# Minibinder variants against a pyridoxamine 5'-phosphate oxidase-like protein

The target was a pyridoxamine 5'-phosphate oxidase-like domain-containing protein from Secundilactobacillus.

Target sequence: MQKTELTRILTAGGQVAVATLTEDATSPDVRIVIFSYMPDTHQLIFSTVSDSPKTAEITAHSTGAFTTIPAGNQDVVRAKNVTVKKVDATDEITSVYYDKYPFAKKMADNHSFYALEFTTAEVTADGETATVTF

Starting binder sequence: GRVLSEEELRRIARLFYEDLERAREFVRTASEEEKLEVAEFLAEHFESDDAQLFFFMLQRGGLGELAERLAERYVEIRREIERRLSQ

This is the structural model for those sequences.
């Protein structure tokens, strides 16, 4: 049930707050991005401008965390000890991402794909919170 | 020239986050030129990650085709701005 709720929330969700570490690891850094979910690999996929300060942080430190941004309800998935990494723009990733966000295909030039990869997450659904482990 | 002032464009862009019904009224009544000026405003003031969030809000509000057109215009203007700054 909790894994089914996690998949539902991440598949329907659109925005996620992503925490990374600054390059010198003295501070967390956080921003909101849009994402698509890959259930077979337990990854949230986002696209961002290549070679930005954000991408330098991820290259320096792959540890992160996330929380989805609820929309229309209070359902949330959040995770710590997340691996943040660059991923190839495979057909599987791009077909899912651009099907969900056709406008993003217009912006694809100079963008790279990144994944938030996790093995444990907290799911809040219908006012109840549970831990899911893969 | 632009049909809409910068102040008007800032107010309109804010509507898409704060009052979707009024934002939809703008979309129903504005000319295509006026709608594309929102993309020009975004290109002048917001980097692509922030612009993606705006286009996501349009899509979530049922305005996905507009989001695609504005994203295309945004990219055109960003390329021009970057070209000018590199000269």
């Amino acid at each position: 049930m909790q894994k089914t709720e996690l998949t539902r929330i991440l598949t329907a969700g659109g925005q996620v707050a992503v925490a990374t570490l600054t390059e010198d690891a003295t501070s967390p850094d956080v921003r909101i991005v849009i994402f698509s979910y890959m259930p077979d690999t337990h990854q949230l996929i986002f696209s961002t401008v290549s070679d930005s300060p954000k991408t330098a942080e991820i290259t320096a430190h792959s540890t992160g965390a996330f929380t989805t941004i609820p929309a229309g309800n209070q359902d949330v998935v959040r995770a710590k000890n997340v691996t943040v990494k660059k991923v190839d723009a495979t057909d599987e990733i791009t077909s899912v991402y651009y099907d969900k966000y056709p406008f993003a295909k217009k912006m694809a030039d100079n963008h790279s794909f990144y994944a938030l990869e996790f093995t444990t997450a907290e799911v809040t659904a219908d006012g109840e919170t549970a831990t899911v482990t893969f | 020239g632009r049909v809409l002032s910068e102040e008007e464009l800032r107010r309109i862009a804010r509507l898409f986050y704060e009052d979707l019904e009024r934002a939809r009224e703008f979309v129903r009544t504005a000319s295509e030129e006026e709608k594309l000026e929102v993309a020009e405003f975004l290109a002048e003031h917001f980097e692509s990650d922030d612009a993606q969030l705006f286009f996501f809000m349009l899509q979530r509000g049922g305005l996905g085709e507009l989001a695609e057109r504005l994203a295309e215009r945004y990219v055109e203007i960003r390329r021009e701005i970057e070209r000018r700054l590199s000269q």

All structures and changes in binding described here were predicted by computation, not measured.

## Candidate 1

Binder helix 4 received Q to L at positions 52 and 59, and F to L at position 55. Q52 and Q59 had hydrogen-bonded to the backbone of target S47 and K100, respectively, while F55 had rested on target F103 and M107.

The calculation strongly disfavored the candidate. All three leucines touched target F103, but L55 no longer reached M107. Leucine side chains cannot hydrogen-bond, so the added nonpolar contact probably came at the cost of polar anchoring.

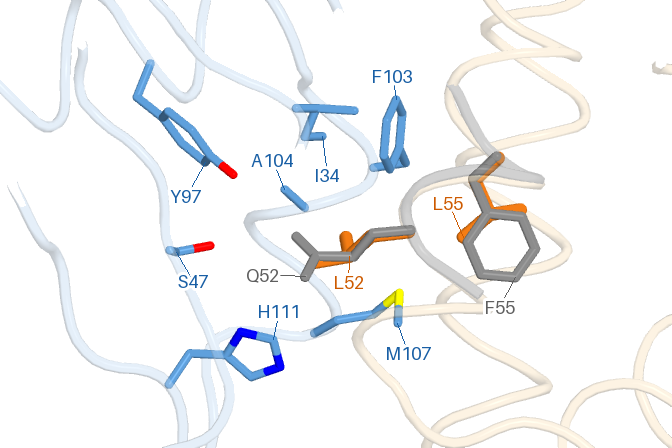
Q to L at position 52 and F to L at position 55 near target S47, F103 and M107, with old side chains gray, new ones orange and target residues blue. Each close-up shows one of several predicted models, with close polar atoms joined by dashes; only those that persist from model to model count as bonds in the text.

## Candidate 2

The replacements were S to Y at position 48, F to T at position 55 and V to D at position 75. S48 had hydrogen-bonded to target H111, and both F55 and V75 had contacted target M107.

This combination was strongly disfavored. The binder shifted, Y48 found no lasting partner, and D50 took over from D49 against target T48 and K54. Neither T55 nor D75 touched target M107, suggesting that small polar side chains suited this hydrophobic surface poorly.

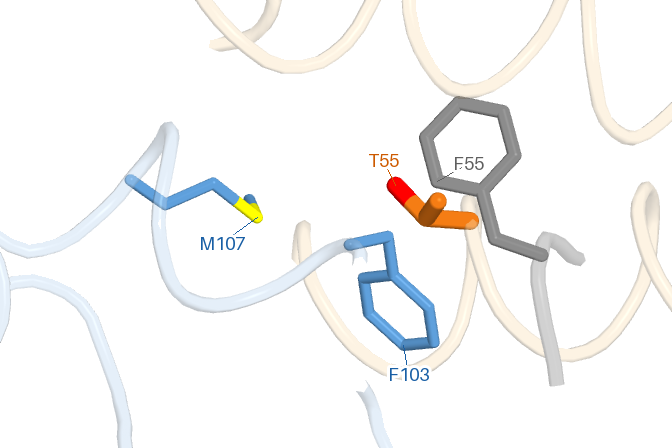
F to T at position 55, with target F103 and M107.

## Candidate 3

This candidate carried D to Y at position 49, A to K at position 67 and E to D at position 68. D49 had hydrogen-bonded to target T48 and formed a salt bridge with target K54. A67 and E68, in helix 5, had lain against target F103.

The calculation strongly disfavored it and gave no reliable binding arrangement. Removing the charged partner of target K54 was a plausible but unconfirmed cause.

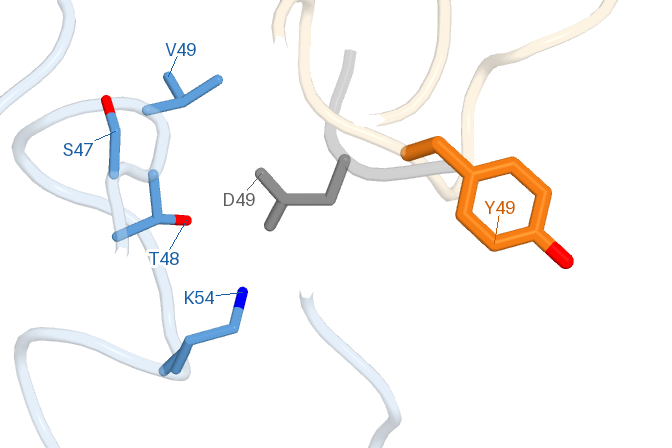
D to Y at position 49, overlaid on the earlier design's pose beside target T48 and K54.

## Candidate 4

The binder received S to G at position 48, R to I at position 60, E to K at position 68 and A to W at position 71. S48 had bonded to target H111, R60 had grazed target Q15, and E68 had touched target P102 and F103. Binder A71 had nestled against target F103, K106 and M107.

The set was strongly disfavored, and the binder's placement was uncertain. Tryptophan may have crowded the space that alanine filled, and K68 may have repelled target K106.

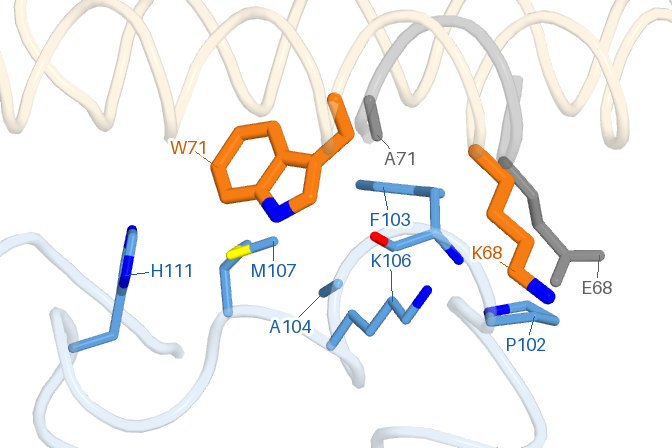
A to W at position 71 and E to K at position 68, with target F103, K106 and M107.

## Candidate 5

S to R at position 48 accompanied E to Y at position 72 and R to G at position 79. S48 had bonded to target H111, E72 had brushed target K106, and R79 had paired with target D109.

The calculation came out strongly against this candidate. R48 and Y72 only skimmed the target, and G79 lost contact. The missing hydrogen bond and salt bridge may have contributed, as may glycine's tendency to loosen helices.

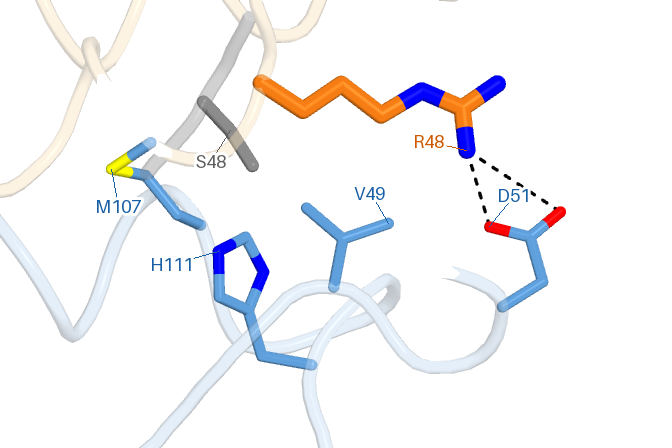
S to R at position 48, with target V49, D51 and H111.

## Candidate 6

The replacements were A to V at position 51, L to I at position 53 and A to L at position 71. A51 had grazed target M107, L53 had covered target I32 and V33, and A71 had met target F103, K106 and M107.

They were strongly disfavored. V51 gained contact with target M107, I53 kept only target I32, and L71 retained alanine's partners. However, binder F55 left target M107 and binder A67 left target F103, suggesting that the added bulk displaced neighboring side chains.

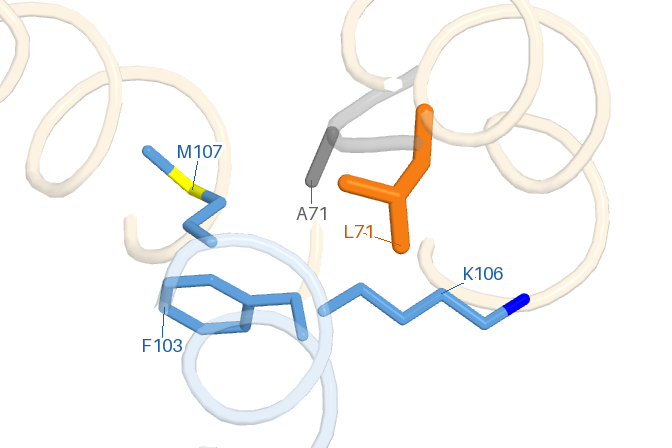
A to L at position 71, with target F103, K106 and M107.

## Candidate 7

This candidate combined S to A at position 48, F to M at position 55, F to W at position 56 and E to F at position 68. S48 had bonded to target H111, F55 had touched target F103 and M107, and E68 target P102 and F103. F56 had sat among target G14, Q15, I34, Y101 and F103.

The calculation strongly disfavored it. M55 kept its partners, but W56 and F68 lost target F103. The hydrogen bonds to target H111 and S47 also vanished, perhaps outweighing any benefit from larger rings.

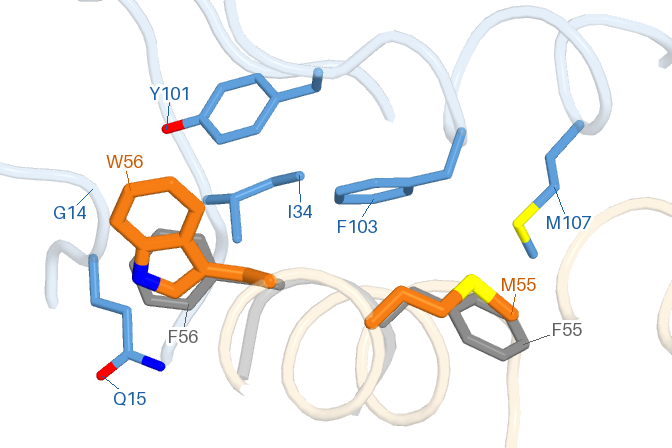
F to W at position 56 and F to M at position 55, with target I34, Y101, F103 and M107.

## Candidate 8

The binder received S to N at position 48, A to V at position 51, L to N at position 53 and A to L at position 71. The old residues had contacted, in order, target H111, M107 (lightly), I32 and V33, and the F103, K106 and M107 patch.

This set was also strongly disfavored. N48 preserved the bond to target H111, and N53 hydrogen-bonded to target Q15 and the I32 backbone. Binder F55 and A67 lost the same contacts as in candidate 6, casting suspicion on the shared V51 and L71.

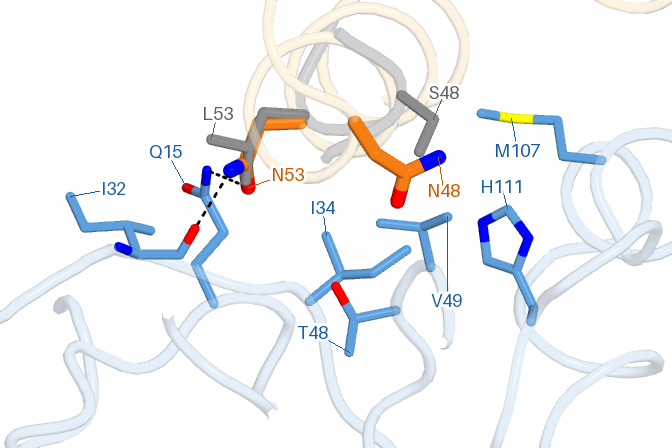
L to N at position 53 and S to N at position 48, with target Q15, I32 and H111.

## Candidate 9

The replacements were L to P at position 20, D to Y at position 50 and F to L at position 56. Of the old residues, only F56 had held steady contact, with target G14, Q15, I34, Y101 and F103.

The calculation favored this candidate, and all three replacements entered the running best. L56 kept every partner except target F103, while P20 and Y50 made no stable contact. Binder Y17 now reached target R31 and I32, and binder E47 paired with target K54. Leucine may have let the binder settle more closely, but no replacement could be credited alone.

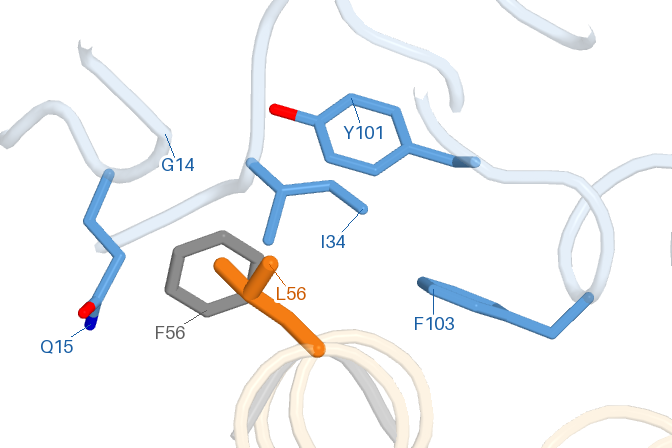
F to L at position 56, with target G14, Q15, I34, Y101 and F103.

## Candidate 10

The new running best received E to Q at position 34, L to N at position 53 and I to A at position 81. L53 had leaned on target Q15 and I32; the other two had no lasting contacts.

The calculation was essentially indifferent, and the replacements were not kept. N53 again bonded to target Q15 and the I32 backbone, while Q34 and A81 stayed clear. Hydrogen bonding appeared able to substitute for hydrophobic contact here.

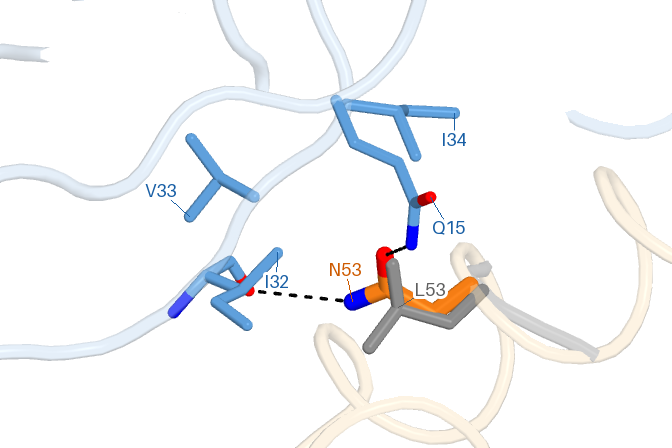
L to N at position 53, with target Q15 and I32.

## Candidate 11

F to V at position 55 came with L to A at position 56 and R to Y at position 79. F55 had touched target F103 and M107, L56 target G14, Q15, I34 and Y101, and R79 had paired with target D109.

The candidate was strongly disfavored. V55 lost target M107, A56 lost target G14 and Q15 while gaining F103, and Y79 disengaged. Shrinking adjacent hydrophobic side chains probably left the center of the interface underfilled.

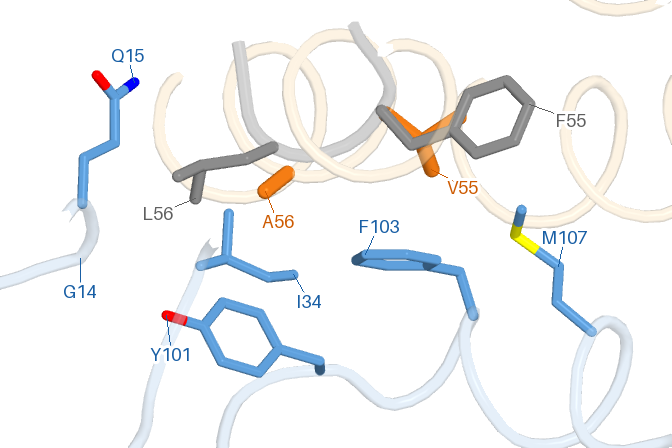
L to A at position 56 and F to V at position 55, with target Q15, I34, F103 and M107.

## Candidate 12

This candidate carried V to F at position 3, Y to G at position 17, L to N at position 53 and E to R at position 82. V3 had no steady contact. Y17 had touched target R31 and I32, L53 target Q15 and I32, and E82 had hydrogen-bonded to target N110.

It was favored by the calculation and became the running best. N53 bonded to target Q15 and the I32 backbone, R82 lay against target N110, and F3 stayed clear. G17 only grazed target I32, which binder P20 now contacted. Removing the tyrosine may have made room for this approach, since N53 had brought no gain in candidate 10.

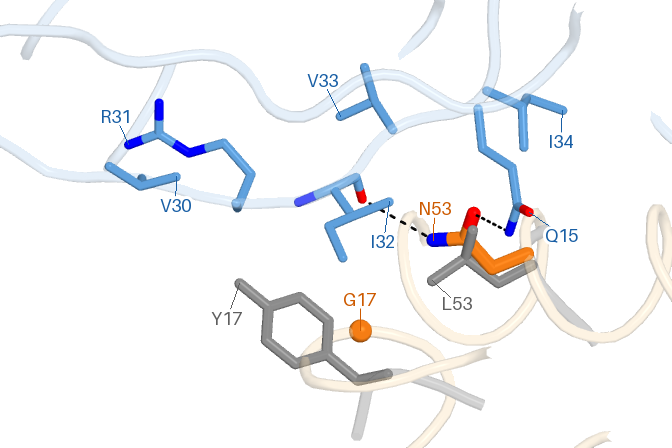
L to N at position 53 and Y to G at position 17, with target Q15, R31 and I32.

## Candidate 13

The replacements were L to I at position 56, A to Q at position 71 and E to Q at position 72. L56 had contacted target G14, Q15, I34 and Y101, and A71 target F103, K106 and M107. E72 had formed a salt bridge with target K106.

The calculation strongly disfavored them. I56 kept leucine's partners and Q71 bonded to the target F103 backbone, but neither Q71 nor Q72 held target K106. Binder Q52 also lost its bond to target S47. Lost charge pairing and crowding at position 71 were plausible causes.

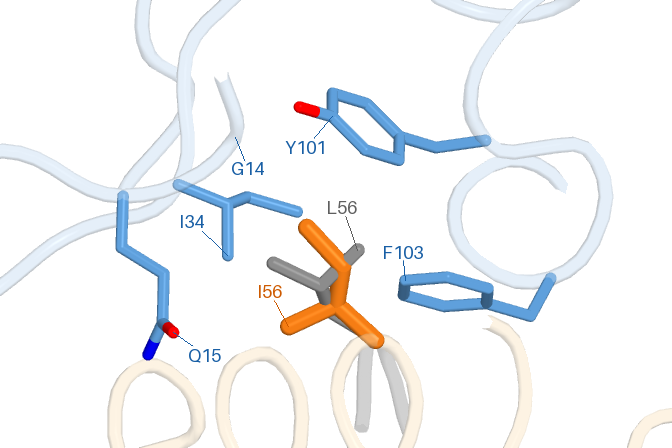
L to I at position 56, with target G14, Q15, I34 and Y101.

## Candidate 14

The binder received Q to E at position 52, R to S at position 60, A to M at position 67 and R to W at position 79. Q52 had hydrogen-bonded to target Y97 and the S47 backbone. R60, A67 and R79 had lightly touched target A12 to Q15, F103 and D109, respectively.

This combination was disfavored. M67 settled on target F103, S60 and W79 disengaged, and E52 lost glutamine's hydrogen bonds. Glutamate cannot donate such bonds, and its charge probably sat poorly among target I34, F103 and M107.

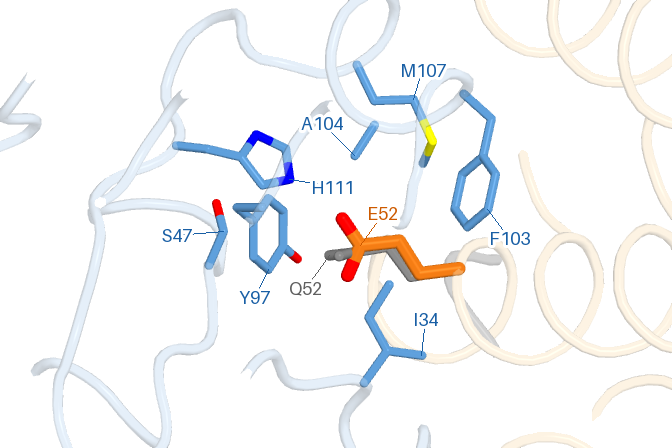
Q to E at position 52, with target I34, S47, Y97 and M107.

## Candidate 15

Helix 5 received A to P at position 67, E to R at position 72 and R to K at position 79. E72 had paired with target K106, while A67 and R79 had brushed target F103 and D109, respectively.

Strongly disfavored by the calculation, the candidate had no dependable docking arrangement. Proline may have distorted the helix, and R72 may have repelled target K106.

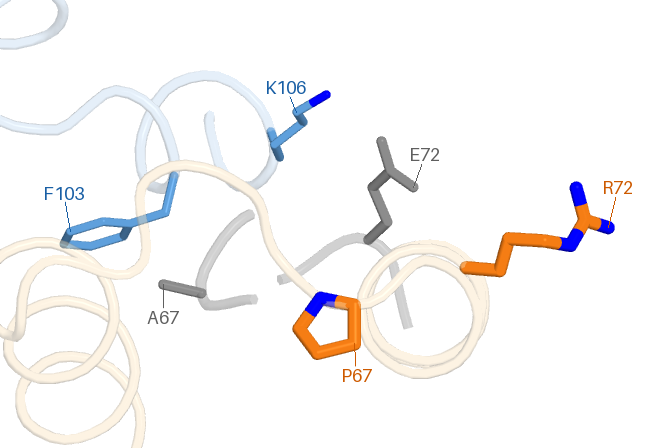
E to R at position 72 and A to P at position 67, overlaid on the earlier design's pose near target F103 and K106.

## Candidate 16

The replacements were N to S at position 53, R to K at position 60, E to L at position 68 and R to D at position 82. N53 had bonded to target Q15 and I32, and R60 had skimmed target A12 to Q15. E68 had touched target P102, F103 and K106, and R82 target N110.

The set was neither favored nor disfavored and was dropped. S53 kept the bond to target Q15, while K60 and D82 made only glancing contact. L68 retained glutamate's partners, suggesting that this position needed packing more than charge.

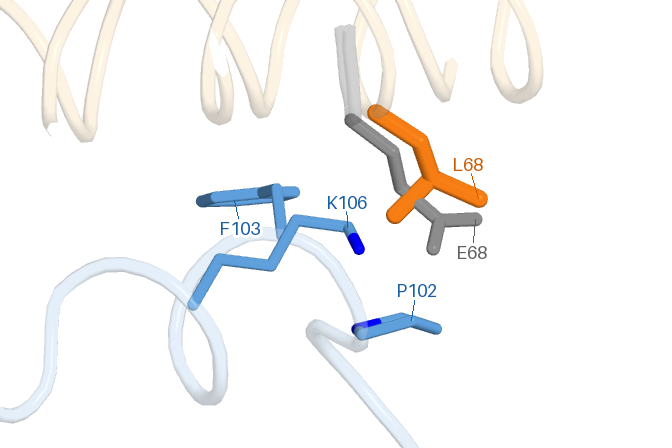
E to L at position 68, with target P102, F103 and K106.

## Candidate 17

This candidate combined E to K at position 18, V to L at position 75 and R to I at position 82. E18 had grazed target I32, V75 had touched target M107, and R82 target N110.

The calculation showed no clear preference, so the running best stood. L75 kept target M107 and reached D109, while K18 and I82 only brushed their old partners. Position 75 apparently had room for a larger hydrophobic residue.

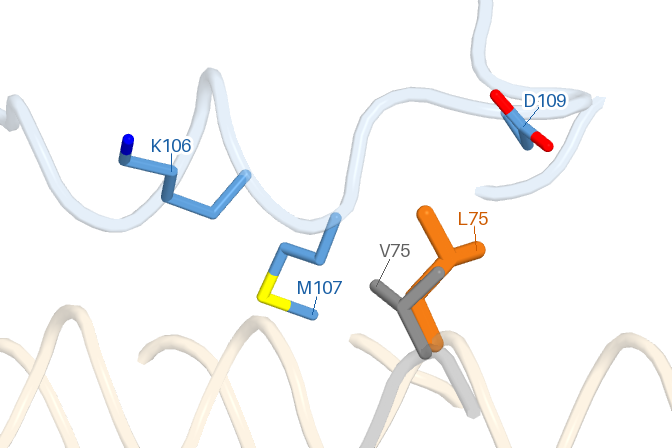
V to L at position 75, with target K106, M107 and D109.

## Candidate 18

D to E at position 49 accompanied F to M at position 55 and A to L at position 71. D49 had engaged target V33, T48 and K54. F55 and A71 had shared target F103 and M107, with A71 also touching K106.

The calculation disfavored this candidate. E49 gained a salt bridge to target R31 but lost the T48 hydrogen bond, and M55 lost target M107. L71 kept its partners, yet binder E68 left target P102 and F103, again suggesting crowding.

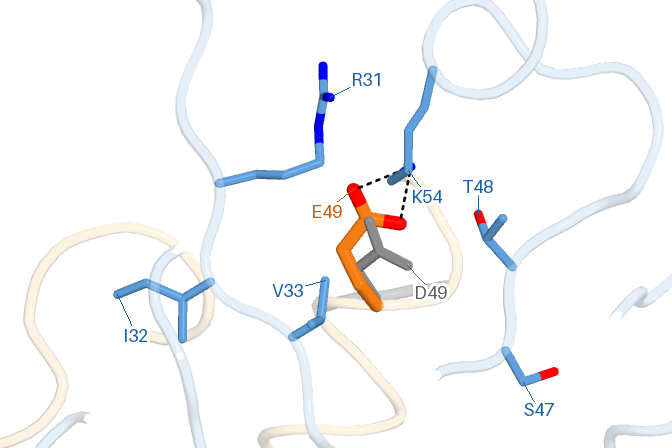
D to E at position 49, with target R31, V33, T48 and K54.

## Candidate 19

The replacements were F to M at position 55, R to A at position 60 and A to Y at position 67. F55 had covered target F103 and M107, R60 had skimmed target A12 to Q15, and A67 had grazed target F103.

They were strongly disfavored. M55 lost target M107, and A60 disengaged. Y67 lay on target F103 while binder E68 and A71 left it, so the tyrosine may have wedged helix 5 away.

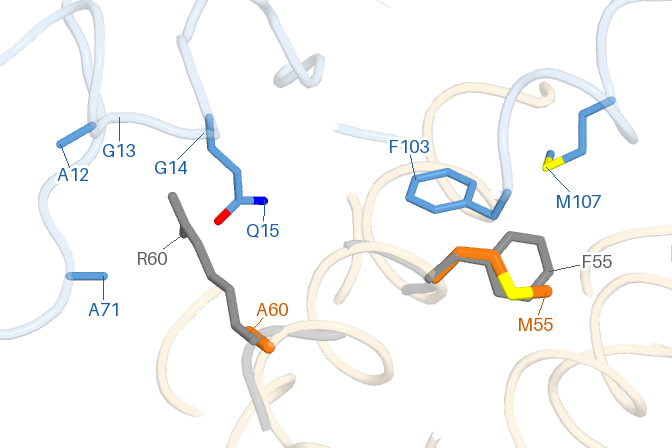
F to M at position 55 and R to A at position 60, with target G14, Q15, F103 and M107.

## Final design and target preferences

Candidate 12 was the best overall, favored over the start and with a confidently predicted interface. It carried F3, G17, P20, Y50, N53, L56 and R82.

Final binder sequence: GRFLSEEELRRIARLFGEDPERAREFVRTASEEEKLEVAEFLAEHFESDYAQNFFLMLQRGGLGELAERLAERYVEIRREIRRRLSQ

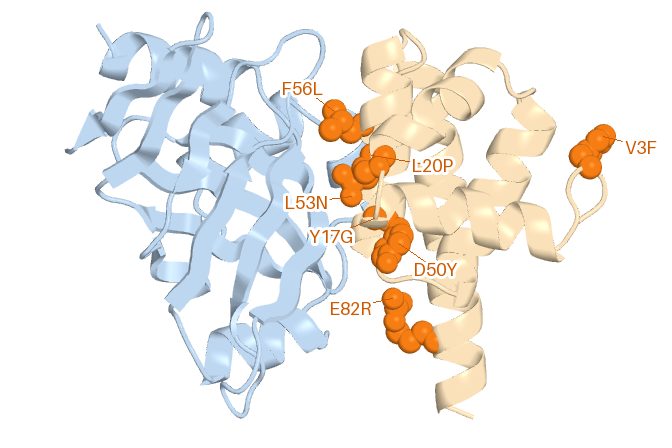
The final complex, with the target pale blue, the binder pale orange and side chains that differ from the start as orange spheres.

Because replacements came in groups, preferences at single positions remained inferences. The predictions favored hydrophobic cover of target F103 and M107, supplied by binder F55, A71, Y74 and V75. Every candidate that replaced F55 or enlarged position 67 or 71 was disfavored. Binder position 56 suited a medium-sized leucine against target G14, Q15, I34 and Y101, while positions 68 and 75 tolerated leucine.

Around this center, the predictions favored precise polar partners. Binder S48 bonded to target H111, D49 to target T48, Q52 to target S47 and Y97, and Q59 to the target K100 backbone. Position 53 accepted asparagine or serine facing target Q15. Acidic binder residues at positions 47 and 49 complemented target K54, as E72 did target K106. The predictions argued for avoiding nonpolar or charged substitutes for the two glutamines, positive charge facing target K106, and extra bulk or proline where helix 5 met target F103.